# Nanobody design against a Lactobacillaceae DUF3168 protein

The starting design was a 117-residue nanobody (VHH) modelled against a DUF3168 domain-containing protein from Lactobacillaceae. Every structure and binding outcome here was computed, not measured. Residues are numbered sequentially along each chain, without an antibody numbering scheme.

Target: MASPEEDILSTVKSALKDLTVPSYFEGHKHLPALPYITISLSSVQEQHQLRTKEVIKATLAIDLYIDPAKTGQAYSIGRDMINRLQKVQGKEWWSQYNDYSLRTLQNEINGQPVLRLAFLVDYLIYSIKRGA

Starting nanobody: QVQLQESGGGLVEAGGSLRLSCLGSGLFLSLKDMGWFRQAPGKEREFVASINRSGDTTNYADSVKGRFTISRDNAKNTVYLQMSSLKPEDTAVYYCAGGSDDFIAVWGQGTQVTVSS

The nanobody's framework residues F37, R45, F47 and W107 lay against a patch formed by target W94, Q96, Y126 and I128. CDR3 made backbone hydrogen bonds to target K87, Q89 and R130, while CDR1 and CDR2 reached target W94, R130 and G131.

## Round 1: D33S and I104F

The D33S/I104F variant was predicted to bind less favorably than the starting design, which remained the running best. CDR1 residue D33 had formed a salt bridge with target R130, while I104 in CDR3 only grazed target K87 and Q89. The variant had no reliable pose. Serine cannot supply aspartate's charge, but either change could have been responsible.

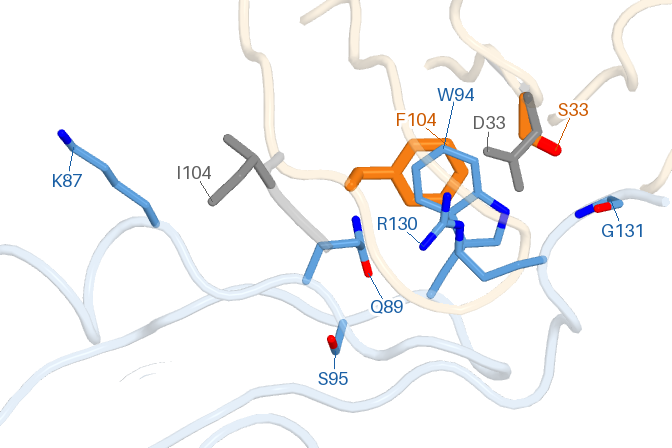
D33S and I104F laid onto the earlier pose near target K87, W94 and R130, with old side chains gray, new ones orange and target residues blue. Only one of the repeated predictions is pictured each time, with dashes for its possible hydrogen bonds; only those that persist from model to model count as bonds in the text.

## Round 2: S50A and S100D

S50A with S100D appeared to raise predicted affinity, and both were carried forward. CDR2 position 50 still touched target W94, and CDR3 position 100 kept its backbone hydrogen bond to target R130. Binder D102 gained a salt bridge with target K91, and binder N59 reached target A132. Alanine may suit the tryptophan ring, and aspartate the basic surroundings, but their effects were not separated.

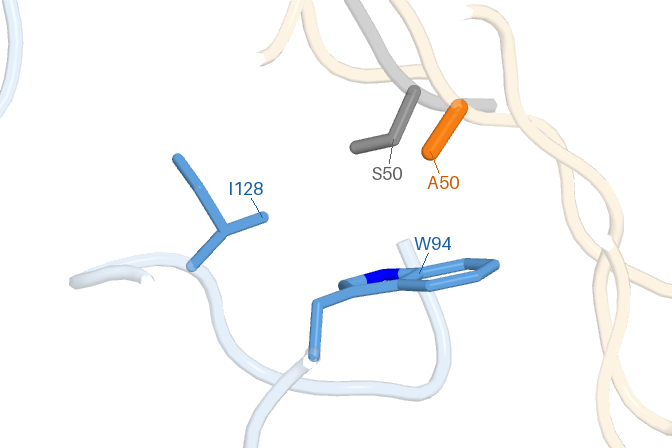
S50A beside target W94 and I128.

## Round 3: D102T and A105Y

D102T with A105Y rendered the binder far less potent in the predictions. No dependable pose emerged. Threonine could not maintain D102's salt bridge with target K91. Tyrosine added bulk where CDR3 residue A105 had touched target Q89 and bonded backbone to backbone with target K87.

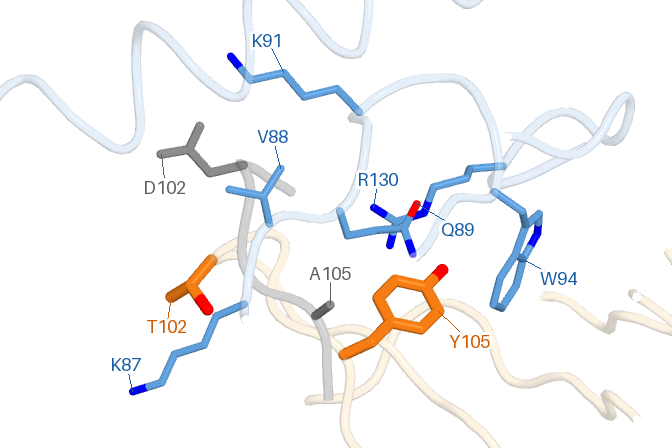
D102T and A105Y near target K87, Q89 and K91.

## Round 4: K32R and A105S

The K32R/A105S variant was predicted to bind much less favorably than the running best, and its placement was uncertain. K32 in CDR1 had only brushed target K91, R130 and G131. Arginine preserved its charge, and serine added just a hydroxyl beside target K87 and Q89, so the contacts did not readily explain so large a loss.

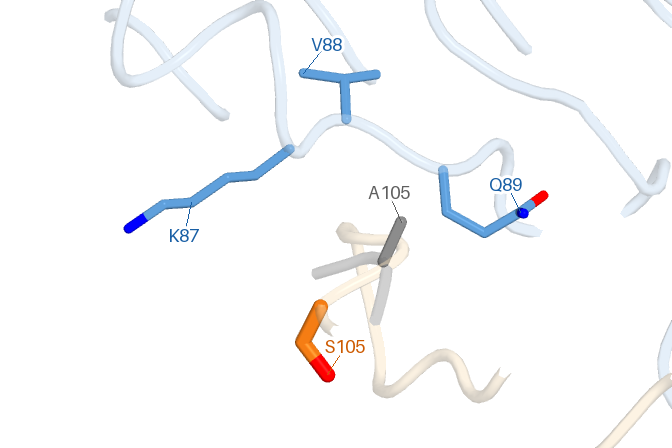
A105S near target K87, V88 and Q89.

## Round 5: T57L

T57L left predicted affinity far lower. CDR2 residue T57 had rested against target A132, and the leucine variant could not be placed reliably. This spot may need threonine's compact shape or its hydroxyl.

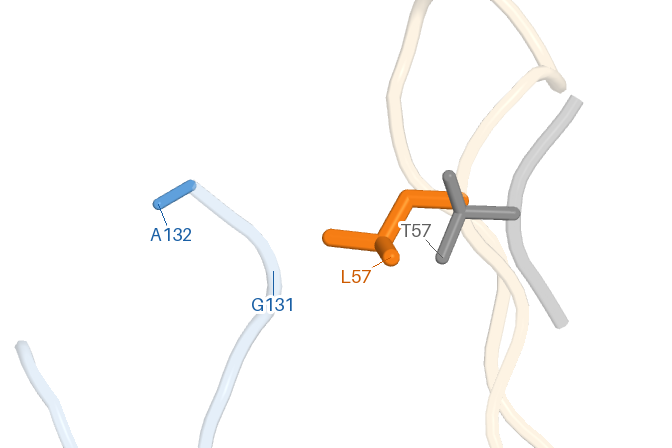
T57L near target G131 and A132.

## Round 6: I51V

I51V was predicted to make the binder less potent. Either residue at this CDR2 position only skimmed target A132, so the effect was probably indirect. In CDR3, F103 traded target S14 for T11 and K91, and I104 settled against target K87. However, the D100 backbone bond to target R130 and the D102 salt bridge with target K91 disappeared, suggesting that the new packing did not compensate.

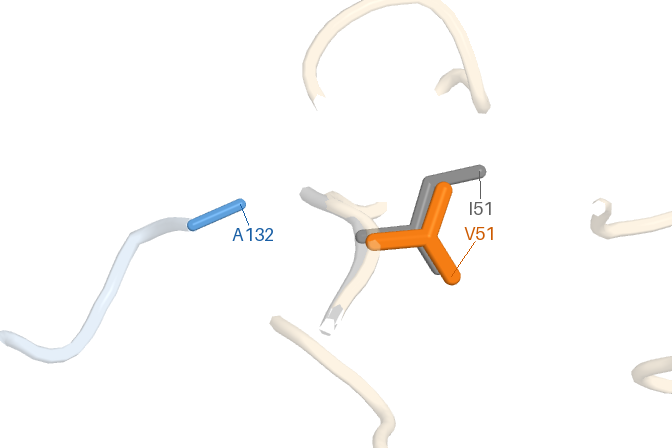
I51V near target A132.

## Round 7: D33Q and F103W

In simulations of the complex, the D33Q/F103W variant was predicted to bind far less favorably than the running best. Its pose was unresolved. Glutamine removed the charge that had paired with target R130. Tryptophan enlarged CDR3 residue F103, which had leaned on target helix residues S14 and A15 and shared a backbone bond with target Q89. Either could have been disruptive.

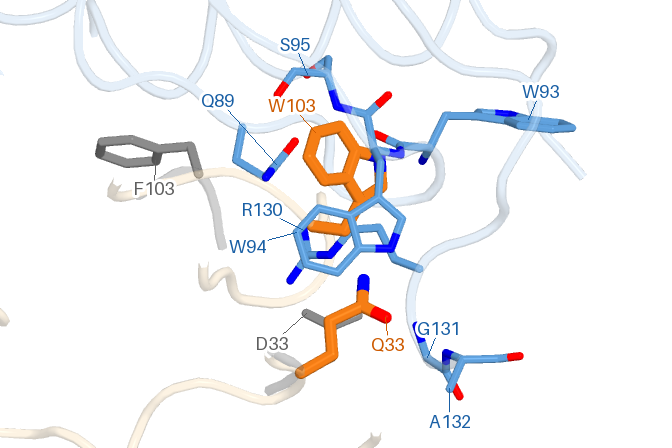
D33Q and F103W laid onto the earlier pose near target Q89, W94 and R130.

## Round 8: A105V

A105V alone sharply lowered predicted affinity and left no trustworthy pose. The backbone bond to target K87 held position 105 close to the target, probably leaving too little room for a branched side chain. Crowding could also explain the tyrosine and serine results.

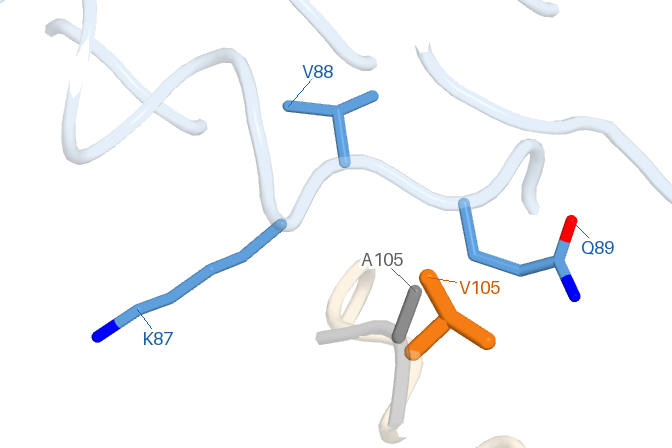
A105V near target K87, V88 and Q89.

## Round 9: G99L and A105P

G99L with A105P made the modelled binder much less potent, with no credible pose. The backbone of CDR3 residue G99 had bonded to target R130, and leucine may have crowded it. Proline lacks an amide hydrogen and restricts the backbone, potentially upsetting the pairing with target K87.

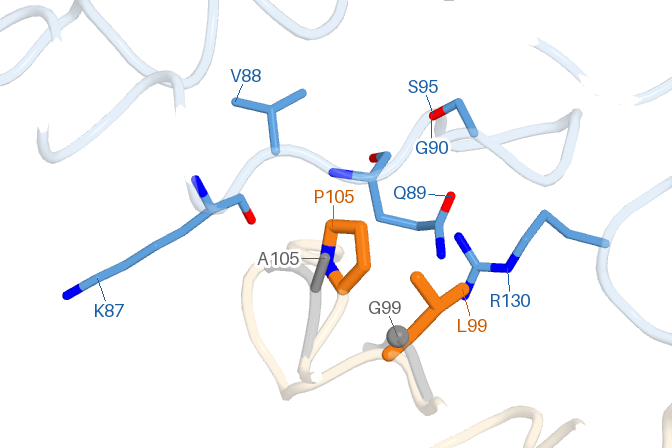
G99L and A105P laid onto the earlier pose near target K87, Q89 and R130.

## Round 10: I104W and A105D

The I104W/A105D variant was computed to bind far less favorably than the running best and could not be positioned with confidence. Both changes enlarged side chains near target K87 and Q89. Aspartate at 105 fitted the crowding explanation, so little could be concluded about tryptophan at 104.

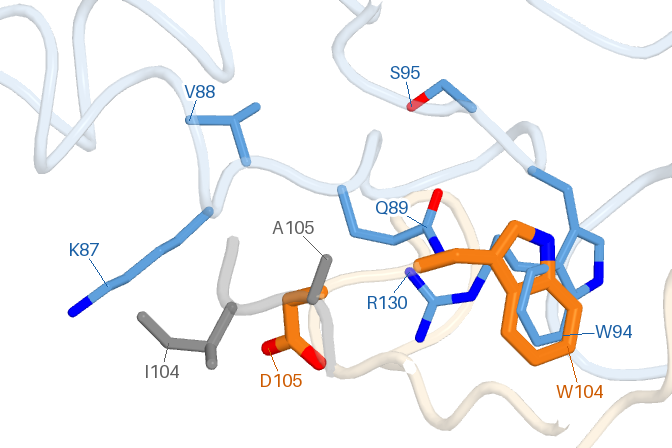
I104W and A105D laid onto the earlier pose near target K87, V88 and Q89.

## Round 11: M34W and A105G

M34W with A105G appeared to increase predicted affinity, and this variant became the running best. CDR1 position 34 remained marginal to target W94. G105 gave up contact with target Q89 but kept the backbone bond to target K87. In the framework, R45 gained a hydrogen bond to target Q96, and both R45 and W107 gained contact with target Y126. Removing the methyl group may have let the nanobody sit closer, though W34 could also have contributed.

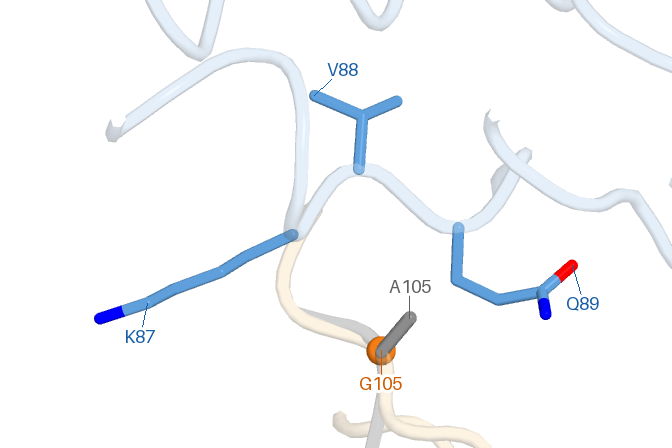
A105G near target K87, V88 and Q89.

## Round 12: W34Y and I104D

W34Y with I104D was predicted to render the binder far less potent. Both original residues had touched the target only lightly, yet no reliable pose remained. Tyrosine may have altered the support for CDR1, or position 104 may need a nonpolar side chain despite the nearby charge of target K87.

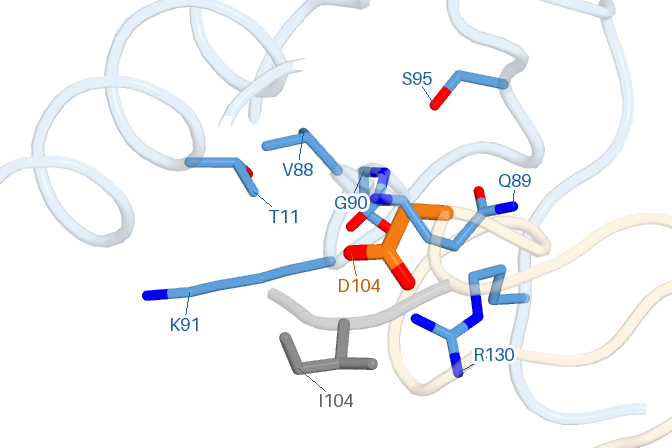
I104D laid onto the earlier pose near target V88, Q89 and K91.

## Round 13: W34F and D100P

From simulations of the complex, the W34F/D100P variant was expected to bind much less favorably than the running best. F34 still only grazed target W94, while P100 kept the backbone bond to target R130 and met target Q89. The nanobody shifted, however, separating binder E44, R45 and D102 from target Q49, Y126 and K91, respectively. A stiffer CDR3 or the smaller ring at 34 could have caused the movement.

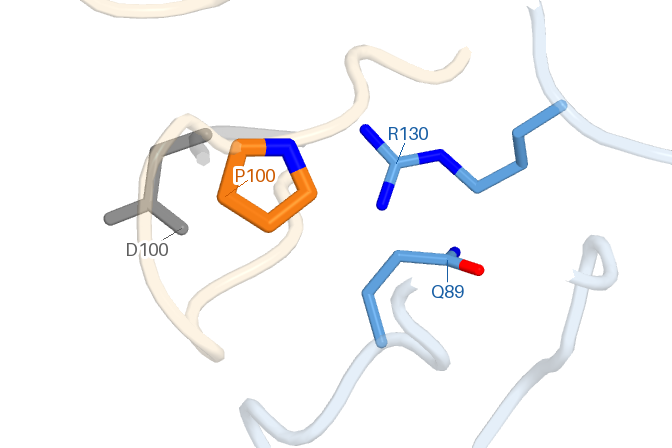
D100P near target Q89 and R130.

## Round 14: D33T

D33T alone left predicted affinity far lower, with no dependable pose. D33 had touched target W94 and bonded to the backbone of target G131, besides pairing with target R130. Serine, glutamine and threonine all lack its negative charge, pointing to the salt bridge as an anchor.

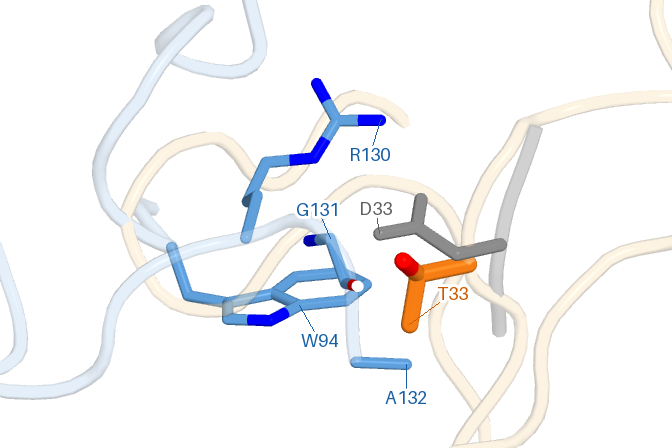
D33T laid onto the earlier pose near target W94, R130 and G131.

## Round 15: I104F

I104F was predicted to make the binder more potent and was kept. Where isoleucine had merely brushed target K87 and Q89, phenylalanine lay against K87, plausibly along the lysine's hydrocarbon stretch. This suggested that D33S caused the round 1 loss, although the background sequence also differed.

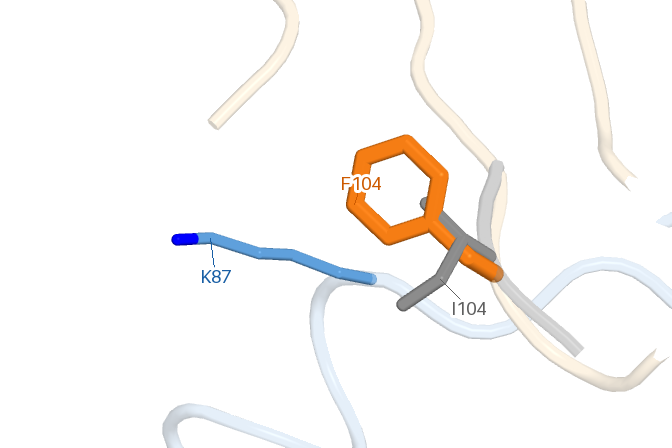
I104F beside target K87.

## What the predictions favor

The best design overall carried M34W, S50A, S100D, I104F and A105G. Its predicted binding was far better than the start's, with a confidently modelled interface.

Final nanobody: QVQLQESGGGLVEAGGSLRLSCLGSGLFLSLKDWGWFRQAPGKEREFVAAINRSGDTTNYADSVKGRFTISRDNAKNTVYLQMSSLKPEDTAVYYCAGGDDDFFGVWGQGTQVTVSS

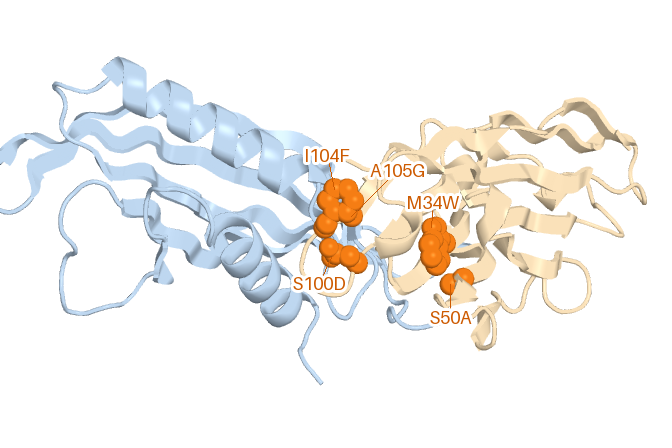
The final complex, with the target pale blue, the binder pale orange and side chains that differ from the start as orange spheres.

The predictions favor acidic side chains at binder positions 33 and 102, facing target R130 and K91, with stronger evidence for D33. They favor a CDR3 whose backbone bonds to target R130 through G99 and D100, to Q89 through F103, and to K87 through G105. Phenylalanine suited position 104, beside target K87, and position 105 appeared to need glycine or alanine. Framework residues F37, R45, F47 and W107 covered the target's W94, Q96, Y126 and I128 patch, though they were never varied.

The predictions argue against neutral replacements for D33, anything larger than alanine at 105, leucine at 57 and valine at 51. Every variant that lost the D102 salt bridge also fared worse.